# Mutating a minibinder against carbon monoxide dehydrogenase

The target is carbon monoxide dehydrogenase from Bacillota.

Target sequence: MQLSYTHTFSLPREIVWKLIQNEDVLKTAIPGCKSFSRMDDGSYDVEMGLSVGPVKGVFTGQVQMTDQEEPSYYCLKVKGKGLPGEVDAVAHMHLDETENGAAVTCRMEVVVTGVLASVGQRVMGGVAKLVLGQFFKSADTEMRKLTSQV

Starting binder: QSEEEKEIFEEEARELFEDLMEELREILLKVFDKEEAKEIHKMGSEMYDESWEEVKEETKDDDDDYDKNFISLFLAFLLSFLSFIEREKKRRQ

In silico complex, binder last:
């Protein structure tokens, strides 16, 4: 499955570059993030506990940042695991200057296994777009808080 | 977020949930008999709708948490329901 998502920030590209990698920003932006910990190999271990009323879900993952070309490009390699299956994703992140800030474009390739793979690409694509949209919206909000503290 | 943006989001989210539930019906039939699959599908749909009403009550104020809570519910439901199916599949083997 392949998808693309673009979010425009009202911040200079160099600031977005630094803050989009900020652990507090990422922890806030990941849905249901219970922990976000740097591992010995430089990757991050992520635990997502999603609970709304009686409905609960658990998913864990690893995120590795590679191939950085500051301030315009980096690659994220994501591996997620839960009882219903596994997710492997590669996200190509491009940062471009805009008139009033910077645009971040995420181009993602996703492979799903297990019972999760039984869900069709239309539904999974929709889920991914909602998750990415909320990720960038939450990251934007957190970045604005961090920059307003100056 | 404007009322128009909330309405568009809700419509898109509802359509996505309906598509998911249609696919879940087929997935359930691979593990459960026809009557069991219908009952489990119905219970899942009702649980989601009840939980969604709870989310709307908790976030009825104009804050940014509306979309965030919906996405959390959707993901929690997806993971929980598929995990239930996987556990039952293994138990019946």
């Amino acid at each position: 499955m392949q998808l693309s998502y673009t979010h425009t920030f009202s911040l200079p590209r160099e600031i977005v570059w630094k803050l989009i990698q900020n652990e507090d920003v990422l922890k806030t932006a990941i849905p249901g993030c219970k922990s976000f910990s740097r591992m010995d190999d430089g990757s991050y271990d992520v635990e997502m506990g999603l609970s709304v009323g009686p409905v609960k879900g658990v998913f864990t993952g690893q995120v590795q940042m590679t191939d950085q070309e500051e301030p315009s490009y980096y690659c994220l390699k994501v591996k997620g695991k839960g009882l219903p299956g596994e997710v492997d994703a590669v996200a190509h992140m491009h940062l471009d200057e805009t008139e009033n800030g910077a645009a971040v474009t995420c181009r993602m390739e996703v492979v799903v296994t297990g019972v999760l793979a039984s869900v069709g690409q239309r539904v999974m694509g929709g889920v991914a777009k909602l998750v990415l949209g909320q990720f960038f919206k939450s990251a934007d909000t957190e970045m604005r808080k961090l920059t307003s503290q100056v | 977020q404007s009322e128009e943006e909330k309405e568009i989001f809700e419509e898109e989210a509802r359509e996505l949930f309906e598509d998911l539930m249609e696919e879940l019906r087929e997935i359930l039939l691979k593990v459960f008999d026809k009557e069991e699959a219908k009952e489990i599908h119905k219970m899942g749909s009702e649980m989601y709708d009840e939980s969604w009403e709870e989310v709307k009550e908790e976030t009825k104020d104009d804050d940014d948490d509306y979309d965030k809570n919906f996405i959390s519910l959707f993901l929690a439901f997806l993971l929980s329901f598929l995990s239930f199916i996987e556990r039952e599949k293994k138990r019946r083997q």

Every structure and outcome here is computed, and none comes from a binding measurement.

## L16F/K68R

What does L16F/K68R do to the starting binder? It is predicted to weaken binding. Binder L16 lies against target V123, G126, V127 and L130, whereas phenylalanine keeps only G126 and L130. R68 loses the backbone hydrogen bond that K68 makes to target Q134. Either loss could be responsible.

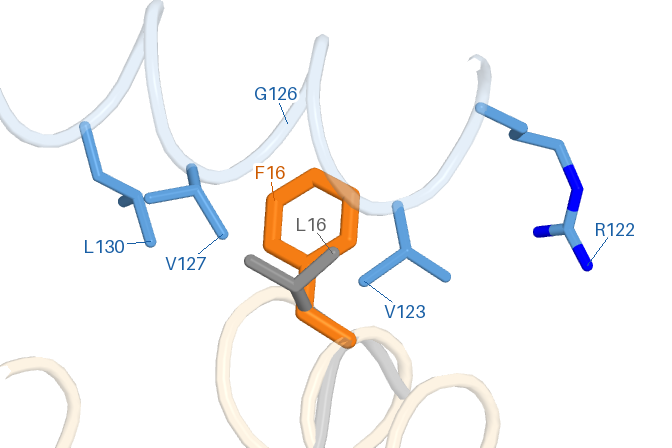
L16F beside target V123, G126, V127 and L130, with the old side chain gray, the new one orange and the target blue. These views use one predicted model apiece and draw its polar contacts as dashes; some don't hold up in repeat predictions, and the text doesn't count them.

## L16I/S72A/L79R

How does L16I/S72A/L79R compare with the start? This mutant ranks lower. I16 also loses target V123 and V127, suggesting that leucine's shape suits that helix. A72 rests on target L50. R79 keeps target F59 and trades G57 for the G82–P84 loop, hydrogen bonding to its backbone. A charge among these nonpolar residues may be costly, but no mutation is tested alone.

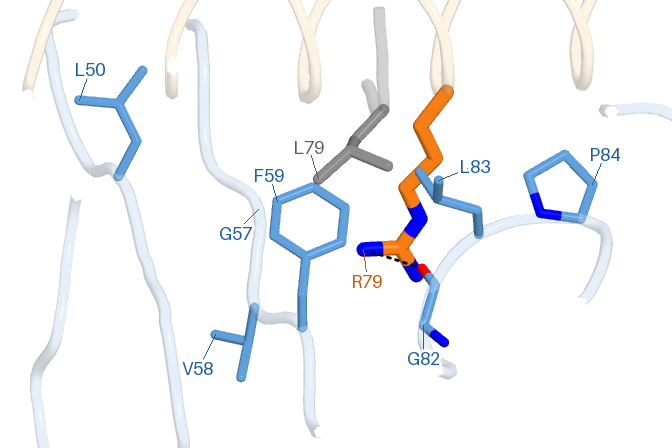
L79R with target G57, F59, G82, L83 and P84.

## K68I/L82Y

What follows from K68I/L82Y? Predicted binding weakens, and the binder shifts position. I68 touches target P31 and gives up the hydrogen bond to Q134. Binder L82 sits among target P84, V115 and L116, while the larger tyrosine meets S118 and V119 instead, perhaps because it cannot fit the same space.

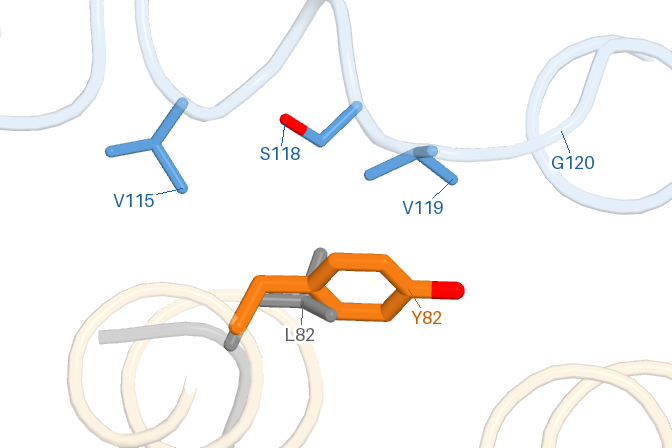
L82Y near target S118 and V119, with the old binder overlaid on the new pose.

## I71Y

How does I71Y fare alone? It ranks below the start. Both side chains contact target L130 and Q134, though elsewhere binder M47 loses target V55. The ring may be too bulky, but the local contacts do not explain the drop.

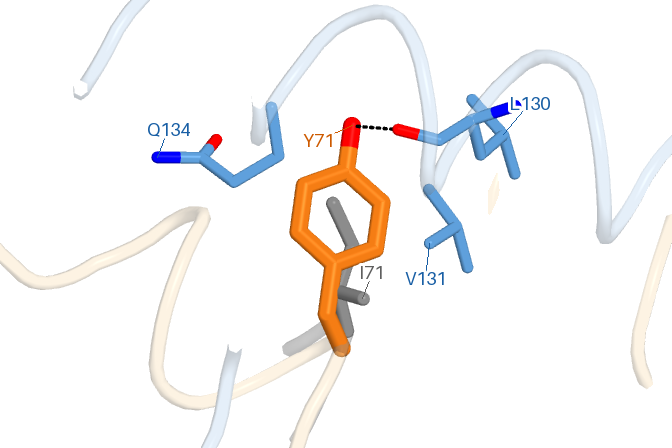
I71Y with target L130, V131 and Q134.

## E86Q

Does removing a charge with E86Q matter? The ranking is about the same, and E86 stays. Glutamine leans on target V115 just as glutamate does, so the charge itself seems dispensable.

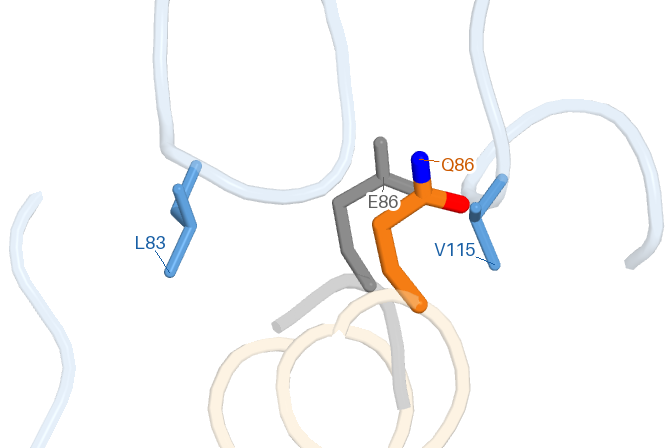
E86Q beside target L83 and V115.

## S72K

What is the effect of S72K? It is predicted to strengthen binding, giving the best design so far. Serine only grazes target L50 and V52, whereas lysine lies against G32 and L50, probably using its long hydrocarbon stem. Binder L79 also gains target P84.

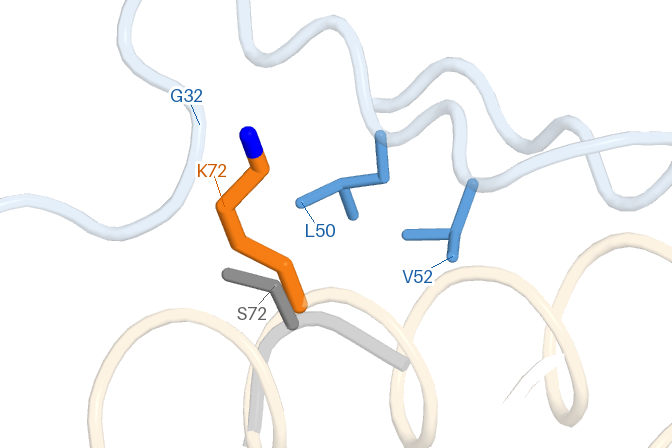
S72K with target G32, L50 and V52.

## E23G/L73F/F74R

With K72 carried forward, what does E23G/L73F/F74R do? The mutant ranks far lower, and its placement is too uncertain to read new contacts. Beforehand, binder E23 hydrogen bonds to the backbone of target G120, L73 covers target V52 and V55, and F74 meets target V127. Glycine cannot make that side-chain bond and tends to destabilize helices, while arginine brings charge to a nonpolar contact. Any of the mutations could contribute.

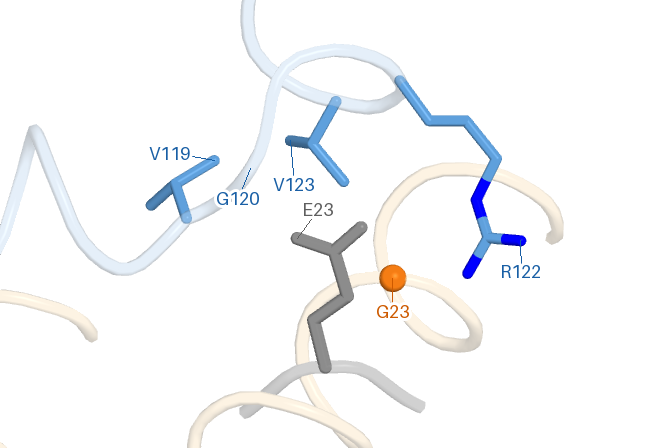
E23G with target V119, G120, R122 and V123.

## K72R

Does exchanging basic residues in K72R make a difference? Predicted binding is essentially unchanged, so lysine stays. Arginine keeps target G32, swaps L50 for V52 and hydrogen bonds to the backbone of S51. Either long, basic side chain appears to serve.

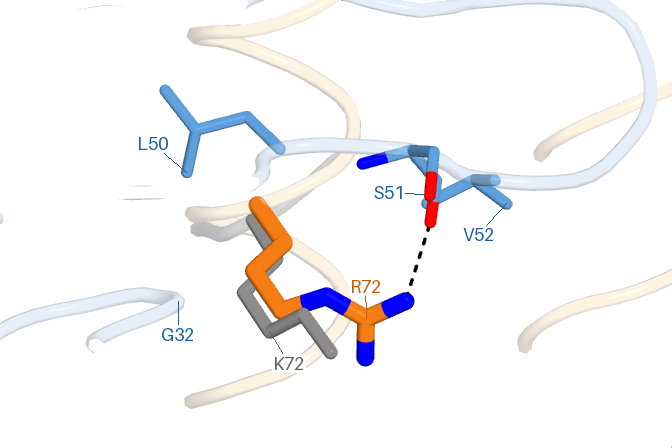
K72R with target G32, L50, S51 and V52.

## E23D/I71T

What comes of the smaller side chains in E23D/I71T? The pair ranks higher and joins K72 in the best design so far. D23 keeps the hydrogen bond to target G120 but leaves V123. T71 keeps target L130 and Q134 but leaves P31.

Elsewhere, binder K68 gains a backbone hydrogen bond to target Q134, F74 reaches target L130, and L78 picks up target V127 as binder L16 loses it. Smaller residues may let their neighbors settle closer, though neither mutation can take sole credit.

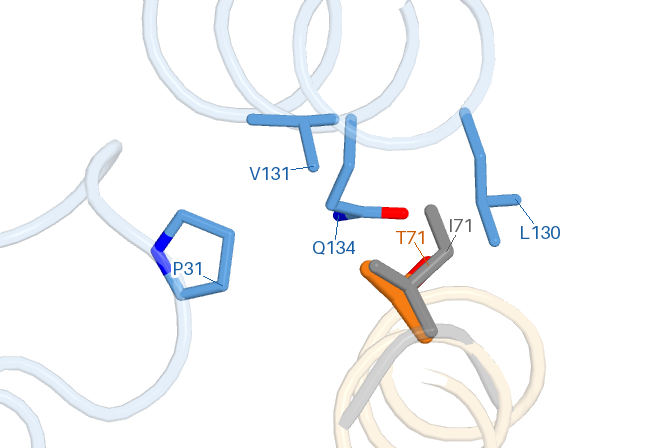
I71T with target P31, L130, V131 and Q134.

## A76F/S80A

How does this design respond to A76F/S80A? Binding is predicted to weaken. Binder A76 nestles against target L50, V55 and K56, while phenylalanine turns toward G32, G49 and L50. Binder K72 and L75 both lose target L50, as though crowded off by the ring. A80 makes fuller contact with target V55 than serine does.

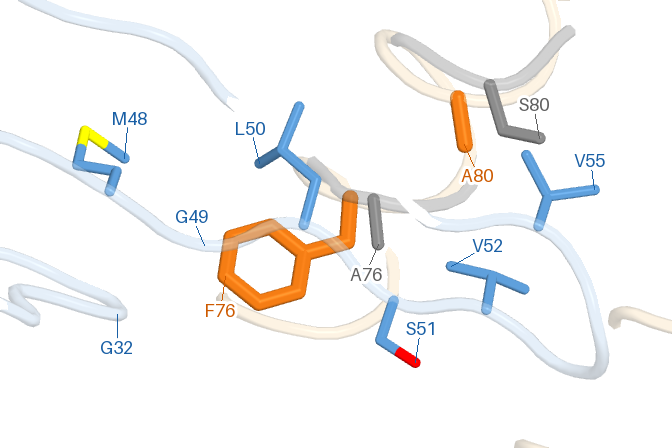
A76F/S80A with target G32, G49, L50 and V55.

## A76I/S80W

What about A76I/S80W at the same positions? It ranks far lower. I76 spreads across target L50, S51, V52 and V55, and W80 rests on target V55. As in the previous mutant, binder L79 loses target G57. Both results suggest little room against these strands, although neither separates position 76 from 80.

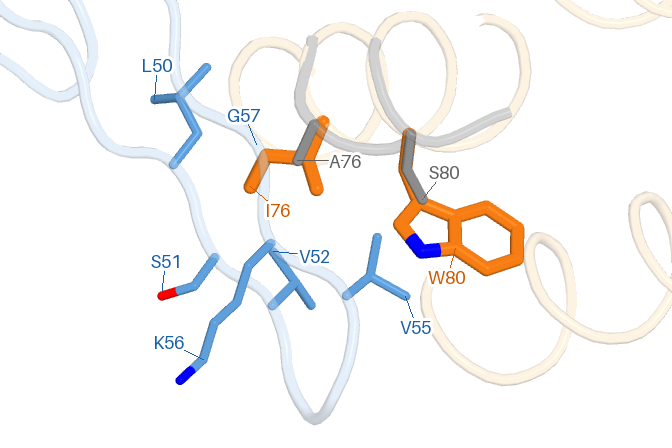
A76I/S80W with target L50, S51, V52, V55 and G57.

## M43E/S51L/D67K

Where does M43E/S51L/D67K rank? It ranks higher, and all three mutations enter the best design so far. Binder S51 only brushes target V52, P54 and V55, whereas leucine settles on V55. Binder position 43 has no lasting target contact before or after. K67 gives up the salt bridge from D67 to target K137 and only skims Q134. The added hydrophobic contact is a plausible cause, but it is not isolated.

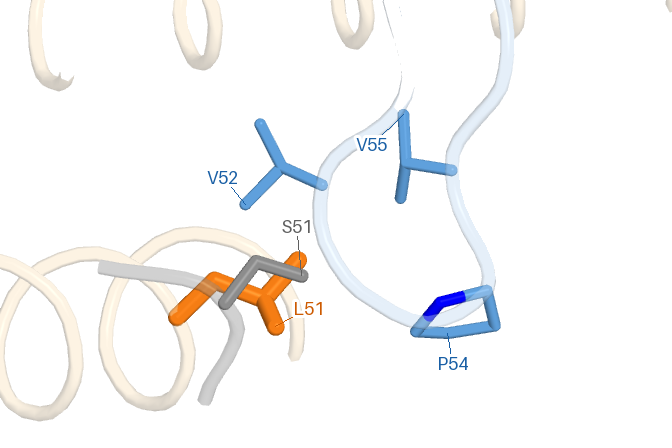
Binder S51L with target V52, P54 and V55.

## K67Q/L79I/E86L

What happens on adding K67Q/L79I/E86L? It is predicted to weaken binding greatly. Q67 hydrogen bonds to the backbone of target L130, I79 leaves target G57 and F59 for V55, and L86 moves from target L83 to V115. Binder D64 also loses its salt bridge to target K137, and F70 loses target L130. The new contacts apparently cannot repay these losses.

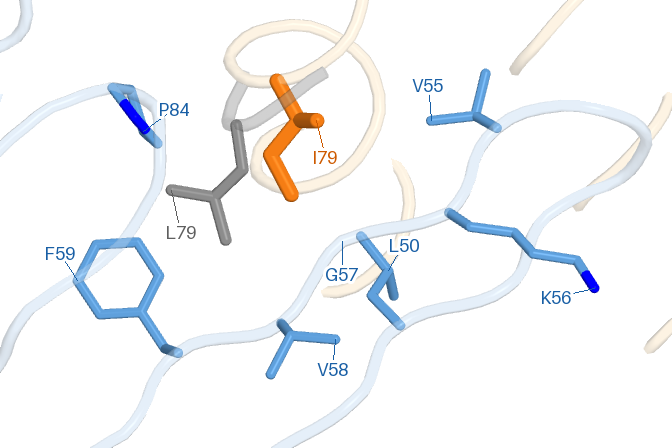
L79I with target V55, G57, F59 and P84.

## L20F/L79I

How does L79I behave in the pair L20F/L79I? The ranking hardly moves, and neither mutation is kept. F20 touches target V123 as leucine does, while I79 keeps target G57 and exchanges F59 for P84. Both hydrophobic swaps seem tolerable here.

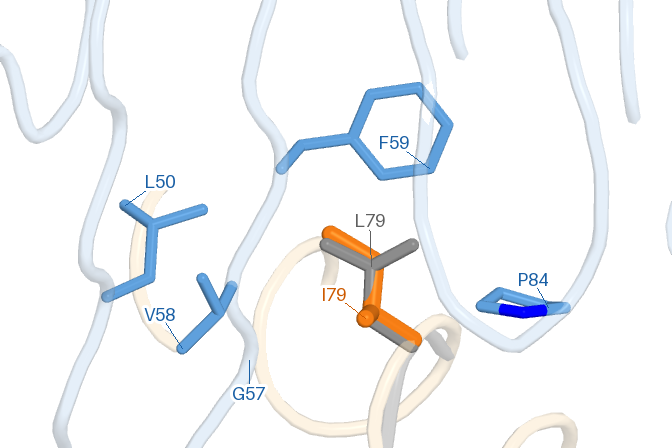
L79I with target L50, G57, F59 and P84.

## L20F/D49E/R87K

Does L20F/D49E/R87K alter predicted binding? It stays about level, and the mutant is set aside. F20 adds target V119 to V123, K87 touches target L83 as arginine does, and binder position 49 makes no steady contact either way. Each swap preserves charge or hydrophobic character, which may explain the tie.

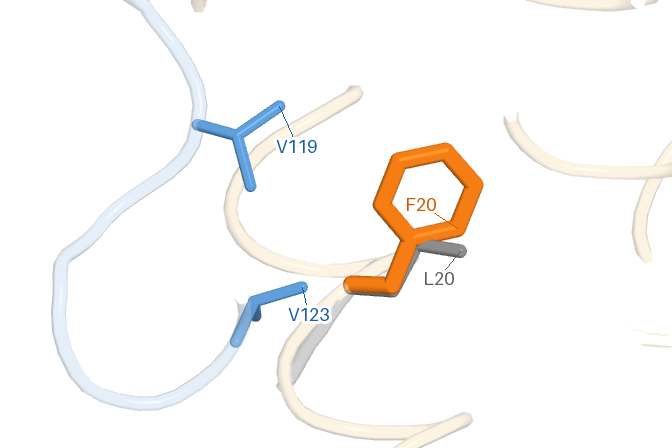
L20F with target V119 and V123.

## L79I/E86L

What does L79I/E86L yield? It ranks below the best design so far. I79 adds target P84 to G57 and F59, and L86 adds target V115 to L83, although binder K72 loses target L50. These contacts do not clearly explain the result. Since L79I is tolerated alongside L20F, suspicion falls on E86L or on the combination.

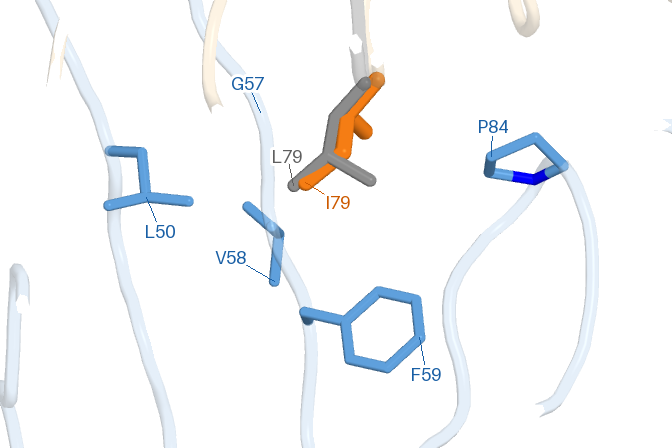
L79I beside target G57, F59 and P84.

## The resulting design

The best design overall carries E23D/M43E/S51L/D67K/I71T/S72K. It ranks far higher than the start, and its interface is predicted with confidence.

Final binder: QSEEEKEIFEEEARELFEDLMEDLREILLKVFDKEEAKEIHKEGSEMYDELWEEVKEETKDDDDDYKKNFTKLFLAFLLSFLSFIEREKKRRQ

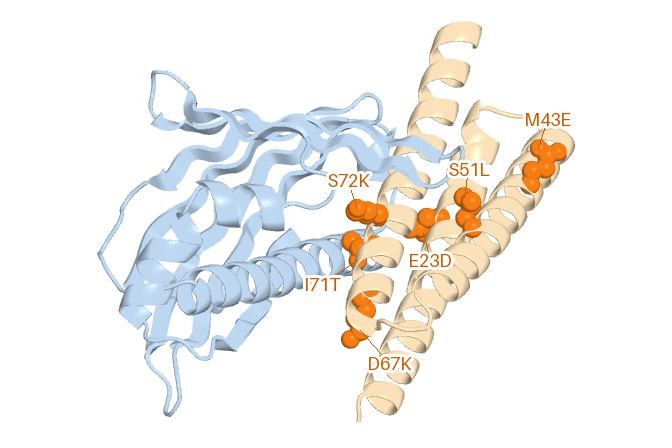
The final complex, with the target pale blue, the binder pale orange and side chains that differ from the start as orange spheres.

## What this target wants

The predictions favor a largely hydrophobic interface. Binder F9, L16, L20, F70 and F74 cover the target helix from V123 to L130, with leucine apparently preferred at 16. Binder M47, L51, L73, L75, A76 and L79 cover the target strands around L50, V55 and F59, while L82 fits against target P84, V115 and L116.

Polar links complete the modelled interface: binder D19 to target R122, D23 to target G120, D64 to target K137 and K68 to target Q134. A long, basic side chain at binder position 72 is the only gain traced to a single mutation. A compact residue at 71 and a polar one at 86 also appear favored.

The predictions disfavor tyrosine at binder position 71. Less certainly, because the mutations come in groups, they argue against bulk at 76, 80 and 82, arginine at 74 or 79, glycine at 23, and replacing K68.